The site on this 3-hydroxyacyl-[acyl-carrier-protein] dehydratase from Flavobacteriaceae poses a mixed chemical problem. Greasy side chains from helices, strands and loops lie among polar groups, and a binder has to cover the former without leaving the latter short of hydrogen bonds. Our binder is a 118-residue nanobody. Every structure and binding outcome here is a computer prediction, and none is a measurement.

Target sequence: MLTDFYQTERYQLHEGVLNATVKLNPQHDIFKGHFPNNPVMPGVCMLQIFKELSEQGLNKKLFIKECSNVKFMALINPETHSVLDIVIGISETEEGFKIKASATFDTITALKVSALLREQL

Starting nanobody: QWQLVESGGGLVQAGGSLRLSCTASGFTFRLSYFGWYRQTAGNEREWVAFILPEGVTIYADSVKGRFTISRDNAKNTVYLQMNSLKPEDTAVYYCAAISLRDLGKGHWGQGTPVTVSS

Here is the predicted structure of the unmutated complex.
């Protein structure tokens, strides 16, 4: 769990499509280490955010079973672009919950991910 | 607190293989995200591969199919198996960790140089 890393400012799950707005904490210690004097959102932290938002919408504890189609299309500097719009398409399948997630700042899509999430028992 | 020590770099001919190791000492290896990054002279570090606590792996397009990241929780070690090496893979390779438990402690190793000759 990413404590104090982001805040959810808008959240809606409707017909398998999750729309959220999150605000990153640019003062978070992760950004001091990633990278000194050049803060960049780590890709693994974005994956964790997608998982946590999906857990909230599904009211389940989940783990990432598979991750595919990861495309980093723009760097996210939390000092200049701390507000992200997130869209997650969620489909329940026999293997678990397939998600297709994206994060956008302004009109720039920064990251797209396809993943398979499963419920932790 | 955290210490990451890379090893296994060296000189290799194009088409060859190397296995990098990153030994972590500390506390939360099993709960940490690990990654390999690389850096060429005069350029920013670029990510190469990540491995999640659950063992899920993610690769940059430039290395997909050639590199394999793995972890051995019993040895607190992360590996990068690099096959079919190309001269463009020449870089200093850094191991990095992000601990979910220690909230924002990002740690880097000292780096291990890899040179791929044509």
């Amino acid at each position: 769990m990413l404590t104090d890393f982001y805040q959810t400012e808008r959240y809606q799950l409707h017909e398998g499509v999750l729309n959220a707005t999150v605000k990153l904490n640019p003062q978070h210690d992760i950004f001091k280490g990633h990278f000194p004097n050049n803060p960049v959102m780590p890709g693994v932290c974005m994956l964790q955010i997608f998982k946590e938002l999906s857990e909230q919408g599904l009211n389940k504890k989940l783990f990432i079973k598979e991750c595919s189609n990861v495309k980093f299309m723009a760097l996210i500097n939390p000092e200049t672009h701390s507000v992200l719009d997130i869209v997650i398409g969620i489909s329940e399948t026999e293997e678990g919950f397939k998600i297709k997630a994206s994060a956008t700042f302004d009109t720039i899509t920064a990251l797209k991910v396809s993943a398979l999430l499963r419920e932790q028992l | 607190q955290w210490q990451l020590v890379e090893s296994g770099g060296g000189l290799v001919q194009a088409g060859g293989s190397l296995r990098l190791s990153c030994t972590a000492s500390g506390f939360t290896f099993r709960l940490s995200y690990f990654g390999w990054y690389r850096q060429t002279a005069g350029n920013e570090r670029e990510w190469v591969a990540f491995i999640l606590p659950e063992g899920v792996t993610i690769y940059a397009d430039s290395v997909k199919g050639r590199f394999t990241i793995s972890r051995d929780n019993a040895k607190n070690t992360v590996y990068l198996q690099m096959n079919s090496l190309k001269p463009e893979d020449t870089a200093v390779y850094y191991c990095a960790a992000i601990s979910l438990r220690d909230l924002g402690k990002g740690h880097w190793g000292q780096g291990t140089p890899v040179t791929v000759s044509s």

Numbering runs sequentially along each chain, with no antibody scheme. In the starting model, the nanobody's CDR2 lies along target residues 63 to 70, while CDR1 and CDR3 meet the helix carrying target V44 and Q48. Framework residues reach the target's loops. Each design is built on the current lead and compared with it.

## Design 1: L103G/G104M

In CDR3, L103 rests on target T3, and G104 only grazes target D29 and I30. With L103G/G104M engineered in, the target is predicted to find the nanobody a tighter partner, and this becomes the current lead.

The G103 backbone hydrogen-bonds to target H28, M104 settles against target F5, H28 and C45, and nanobody I98 picks up target I30. Either mutation, or both, could supply the gain.

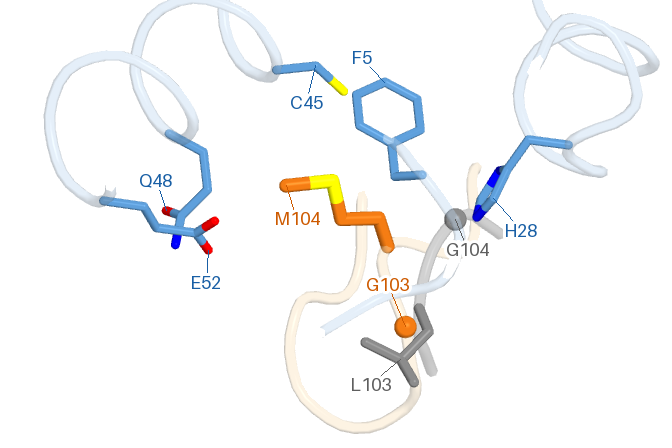
L103G/G104M near target F5, H28 and C45, with the old binder laid onto the new pose, old side chains in gray, new in orange and target residues in blue. Dashes in these pictures mark polar contacts in a single prediction; the text follows the consensus of the predictions, so the two can differ.

## Design 2: G103L

G103L restores leucine where the glycine backbone bonds to target H28. Predicted binding goes down, so glycine stays.

Leucine merely brushes target H28 and I30, and framework W108 loses its hydrogen bond to the backbone of target G33. Glycine therefore contributes in this setting, probably by allowing a loop shape that leucine resists.

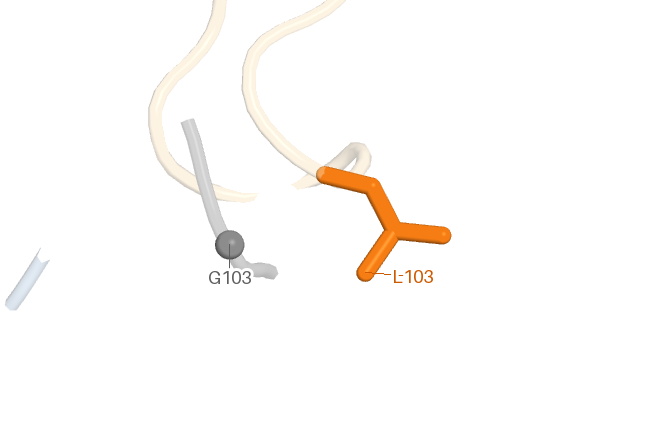
G103L, with no target residue close enough to be drawn.

## Design 3: I58L/G106K

I58 in CDR2 sits against target C67 and V70, while G106 in CDR3 skims target I30. Against the current lead, I58L/G106K likely loses heavily on binding and is dropped.

The model finds no reliable placement for this variant, so contacts cannot tell us which mutation is responsible.

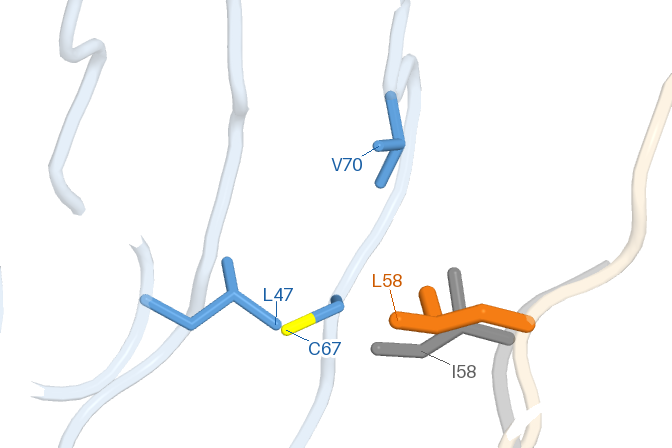
I58L beside target L47, C67 and V70.

## Design 4: I98L/G103Y

In CDR3, I98 touches target I30, P42 and C45, and G103 bonds to target H28. I98L/G103Y greatly weakens predicted binding, and the lead stands.

The pose is uncertain. Losing glycine's flexibility would fit design 2, but the two mutations are not separated here.

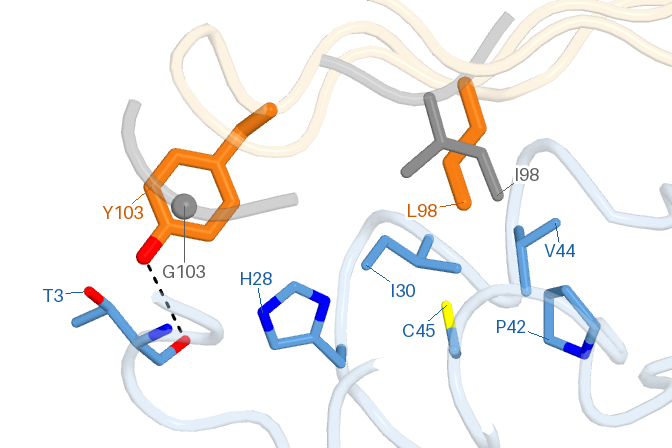
I98L/G103Y among target T3, H28, I30, P42 and C45.

## Design 5: I98V

I98V trims one carbon from the side chain facing target I30, P42 and C45. The variant's modelled grip is looser than before, so it is set aside.

Valine keeps target I30 and P42 but trades C45 for V44. Nanobody F50 gains contacts, while W108 exchanges target H34 for P36. The shorter side chain may fill this hydrophobic patch less well.

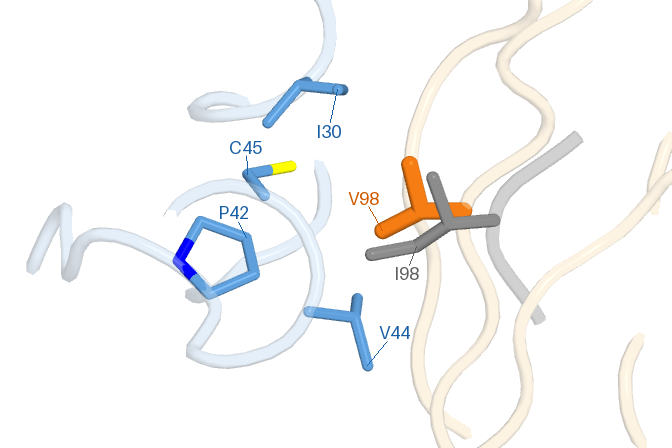
I98V with target I30, P42, V44 and C45.

## Design 6: I58K

I58K puts a charge where isoleucine meets target C67 and V70. The target is expected to find this nanobody a far looser partner, and isoleucine is kept.

No dependable pose emerges. A plausible cause is the cost of stripping water from lysine against a nonpolar surface.

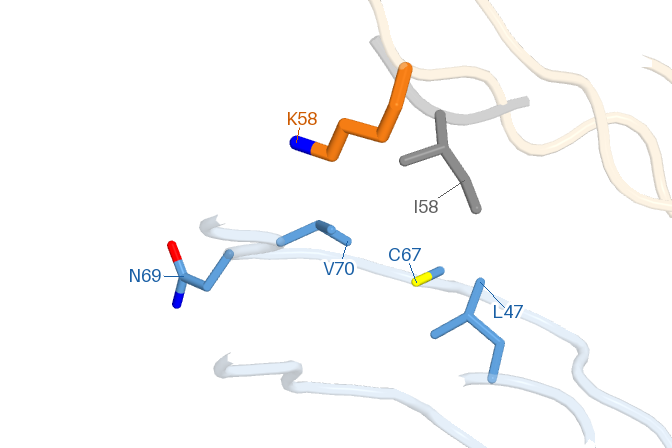
I58K near target L47, C67, N69 and V70.

## Design 7: E54I/I98M

E54 in CDR2 lies on target F63, and I98 on target I30, P42 and C45. If E54I/I98M is applied, computed binding falls sharply, leaving the lead unchanged.

Without a trustworthy structure, the loss cannot be assigned to either position.

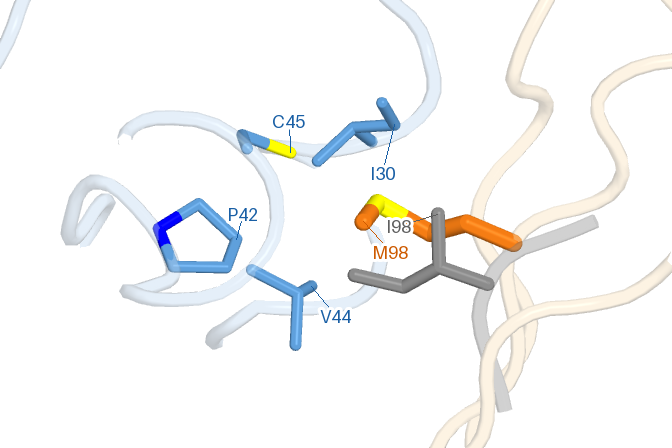
I98M with target I30, P42, V44 and C45.

## Design 8: M104H

M104H replaces the methionine lying against target F5, H28 and C45. It likely loses to the current lead by a wide margin and is not kept.

The binding geometry is unresolved. Perhaps a rigid, polar ring cannot fit where a flexible chain does.

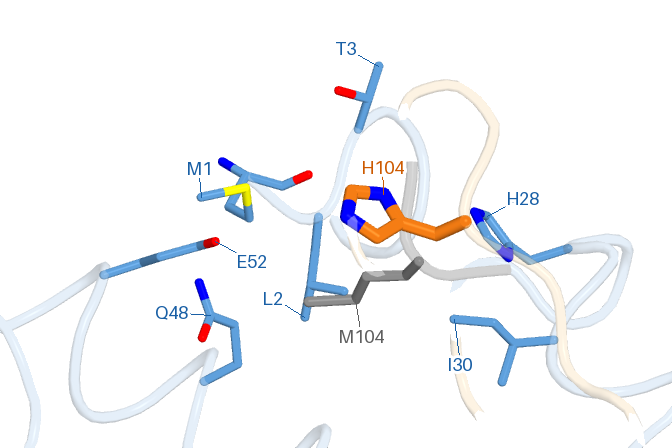
M104H near target L2, H28, I30 and Q48.

## Design 9: V56A

V56A shrinks a CDR2 residue that contacts K65 and E66 on a target strand. It strengthens predicted binding and becomes the current lead.

Alanine retains only target E66, while Y33 in CDR1 now also packs against target Q48. Removing valine's branches may let the nanobody seat more comfortably.

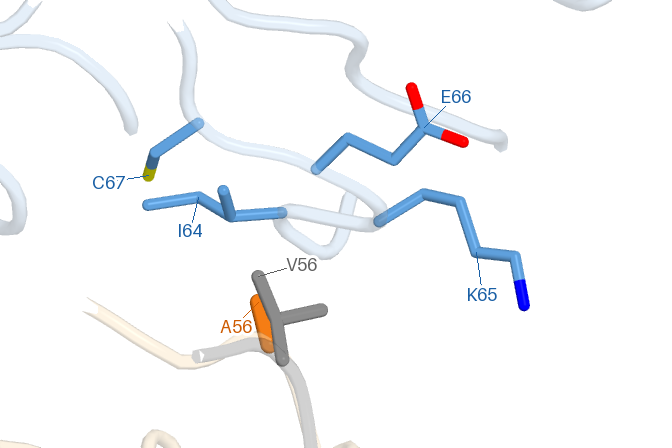
V56A beside target I64, K65, E66 and C67.

## Design 10: L100H

L100H changes the CDR3 leucine that leans on target Q48. This variant's predicted grip is much looser, so leucine remains.

Histidine hardly reaches target M1 and Q48, and nanobody M104 loses target F5 and Q48. The polar ring seems to unsettle packing further along the loop.

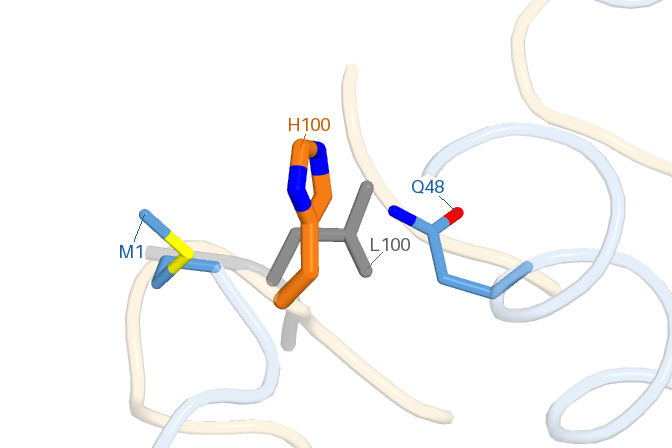
L100H with target M1 and Q48.

## Design 11: G103D/M104D

In the current lead, G103 bonds to target H28, and M104 contacts target L2, F5, C45 and Q48. G103D/M104D makes a looser partner in the model and is discarded.

D103 finds no lasting contact, D104 only skims target H28, D29 and I30, and nanobody Y33 loses its packing on target Q48, although L100 gains target L2. Two carboxylates probably suit this partly greasy surface poorly, especially near target D29.

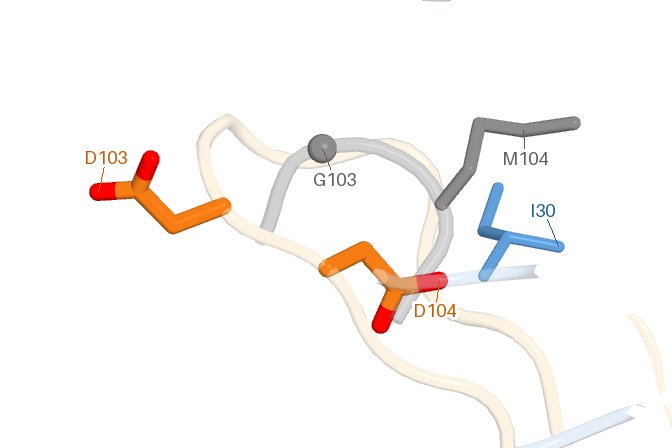
G103D/M104D near target I30, with the old binder laid onto the new pose.

## Design 12: Y33A/A56S

Y33 packs against target V44 and Q48 and hydrogen-bonds to the latter, while A56 touches target E66. With Y33A/A56S, expected binding drops steeply, and the lead holds.

The model cannot place this variant with confidence. Removing the tyrosine ring is an obvious suspect, but serine may contribute too.

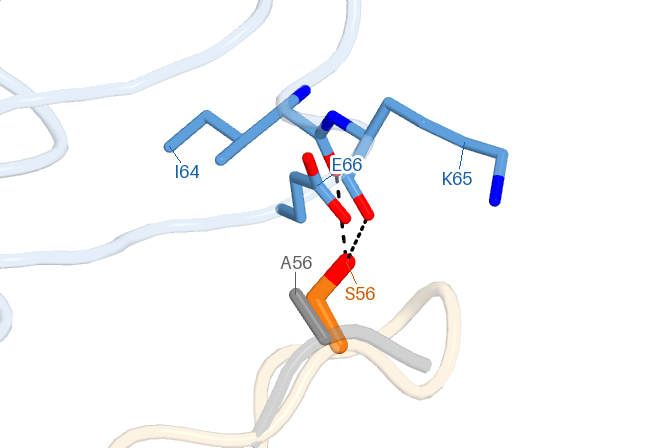
A56S beside target I64, K65 and E66.

## Design 13: L52I/I58F

In CDR2, L52 meets target I64, and I58 meets target C67 and V70. Against the current lead, L52I/I58F likely loses badly on binding, and neither mutation is retained.

There is no reliable pose to inspect. Both replacements are hydrophobic, which suggests a problem of shape or size.

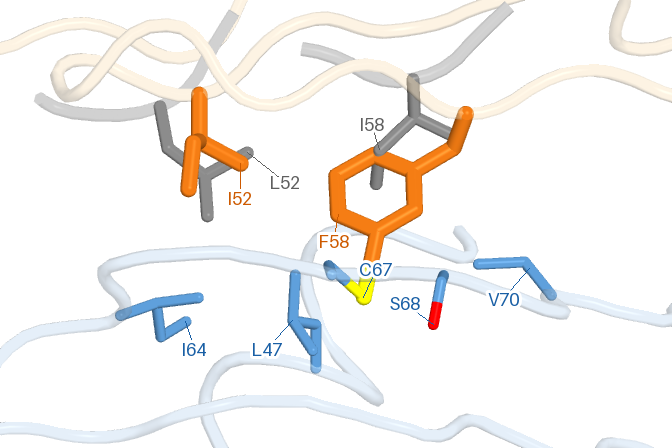
L52I/I58F among target L47, I64, C67 and V70.

## Design 14: E54Y

E54Y replaces a glutamate that rests on target F63 and, in this lead, hydrogen-bonds to target Q120. It strengthens computed binding and is carried forward.

Tyrosine keeps both interactions and adds packing against target Q120. The broad ring may matter more than the hydrogen bond, which does not appear in every model.

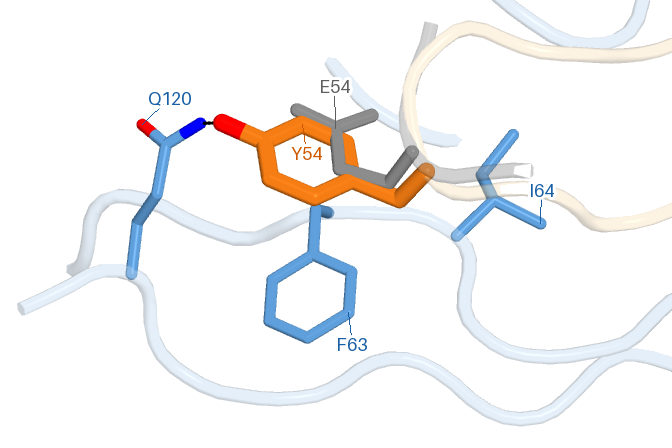
E54Y with target F63, I64 and Q120.

## Design 15: I98L/M104G

Here I98 contacts target I30, and M104 contacts target F5, C45 and Q48. The I98L/M104G variant's predicted grip is tighter than before, making it the current lead.

L98 spans target I30, V44 and C45. G104 makes only glancing contacts, but L100 gains target L2, and G103 forms a backbone-to-backbone hydrogen bond with target T3. The loop appears to resettle in a way that repays the loss of methionine. I98L also appears in design 4, so its partner mutation or the intervening changes evidently matter.

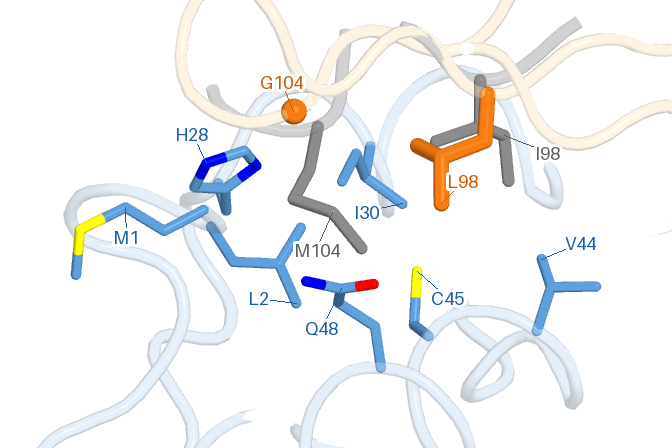
I98L/M104G among target L2, I30, V44, C45 and Q48.

## Design 16: L100N/G104I

L100 lies against target L2 and Q48, while G104 lightly brushes target M1, L2, H28 and I30. Applying L100N/G104I sends predicted binding far down, so the lead stays.

I104 gains packing on target L2 and I30, but N100 scarcely reaches target M1. The bond from G103 to target T3 disappears, as does a contact between nanobody L52 and target L47. As in design 10, a polar residue at 100 may be part of the trouble.

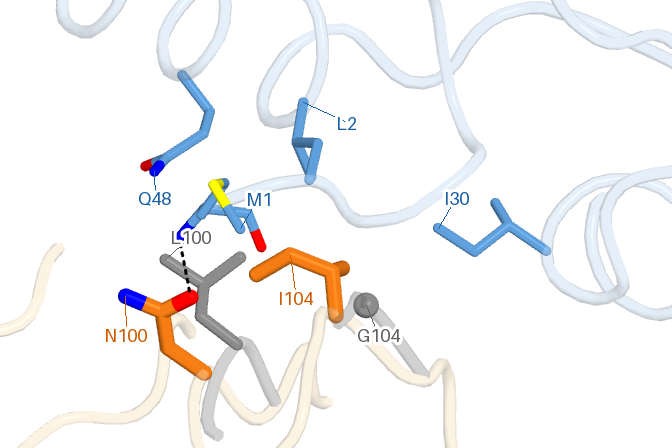
L100N/G104I near target M1, L2, I30 and Q48.

## Design 17: T57I/L98M

T57 in CDR2 just grazes target C67, and L98 covers target I30, V44 and C45. T57I/L98M likely loses on binding and is not adopted.

I57 remains marginal, M98 trades target V44 for L2, and nanobody L52 loses target L47. Reduced packing on the helix could explain this, though neither mutation is tested alone.

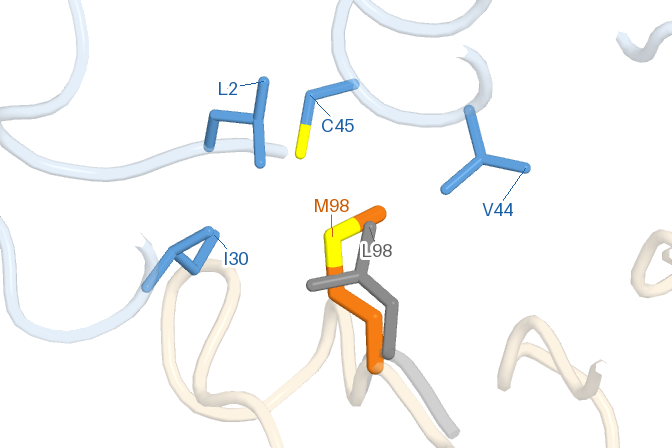
L98M with target L2, I30, V44 and C45.

## Design 18: Y54F/I58L

Y54 sits on target F63, and I58 on target C67 and V70. Y54F/I58L weakens modelled binding, so the lead is unchanged.

Both residues keep their partners. F54 adds target Q120, L58 adds target L47, and nanobody F50 adds target G43. These contacts do not explain the loss.

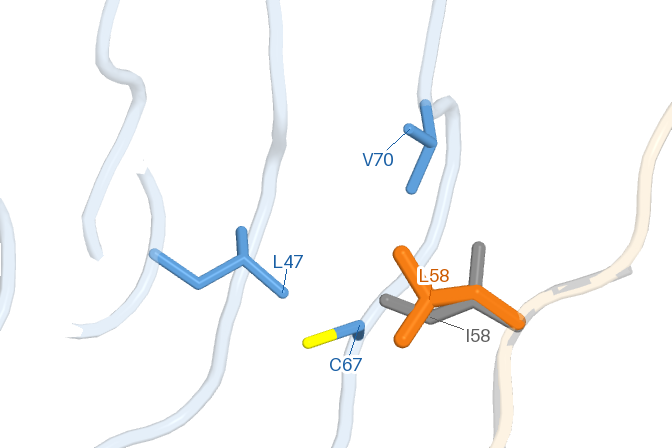
I58L beside target L47, C67 and V70.

## Design 19: Y33F/A56V

Y33 covers target V44 and Q48, hydrogen-bonding to Q48, and A56 touches target E66. The Y33F/A56V variant's expected grip is far looser, and it is dropped.

Its pose is unreliable. Phenylalanine lacks tyrosine's hydrogen-bonding hydroxyl, and valine reverses design 9, so both may cost something.

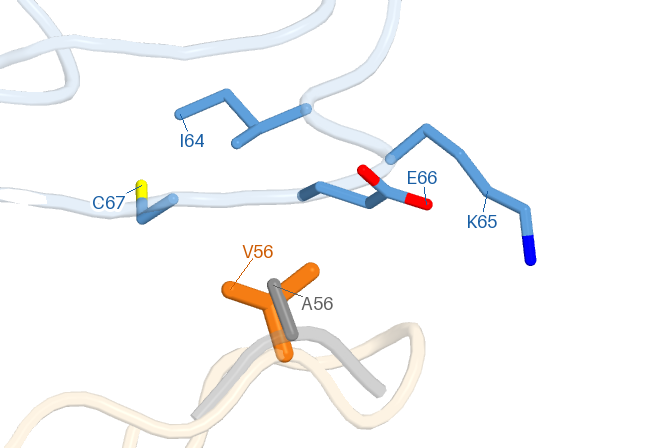
A56V beside target I64, K65, E66 and C67.

## What this target wants

The overall best is design 15, predicted to bind far better than the starting nanobody. It carries E54Y/V56A/I98L/L103G, with position 104 back at glycine.

Final sequence: QWQLVESGGGLVQAGGSLRLSCTASGFTFRLSYFGWYRQTAGNEREWVAFILPYGATIYADSVKGRFTISRDNAKNTVYLQMNSLKPEDTAVYYCAALSLRDGGKGHWGQGTPVTVSS

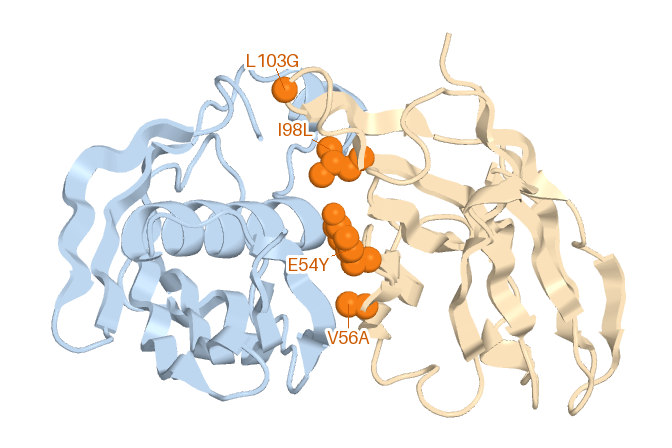
The whole final complex, with the target in pale blue, the nanobody in pale orange and side chains that differ from the start as orange spheres.

Along the target's strands, the predictions favor a closely fitted CDR2: tyrosine at 54 against target F63, a small alanine at 56 beside target E66, and L52 and I58 on the patch formed by target L47, I64, C67 and V70. Around the helix, they favor Y33 bonding to target Q48, leucine at 98 against target I30, V44 and C45, and leucine at 100 against target L2 and Q48. Glycine at 103 offers a backbone hydrogen bond, and glycine at 104 works alongside L98. Nanobody F50 and framework Y37, R45, W47 and W108 complete the modelled interface, though no design tests them.

The predictions argue against lysine at 58, valine at 56 or 98, leucine at 103, and histidine at 100 or 104. Paired mutations also suggest caution about replacing Y33, reshaping I58 or adding acidic residues to CDR3. Overall, they favor well-fitted, mostly nonpolar side chains and a flexible CDR3 over simply adding bulk or contacts.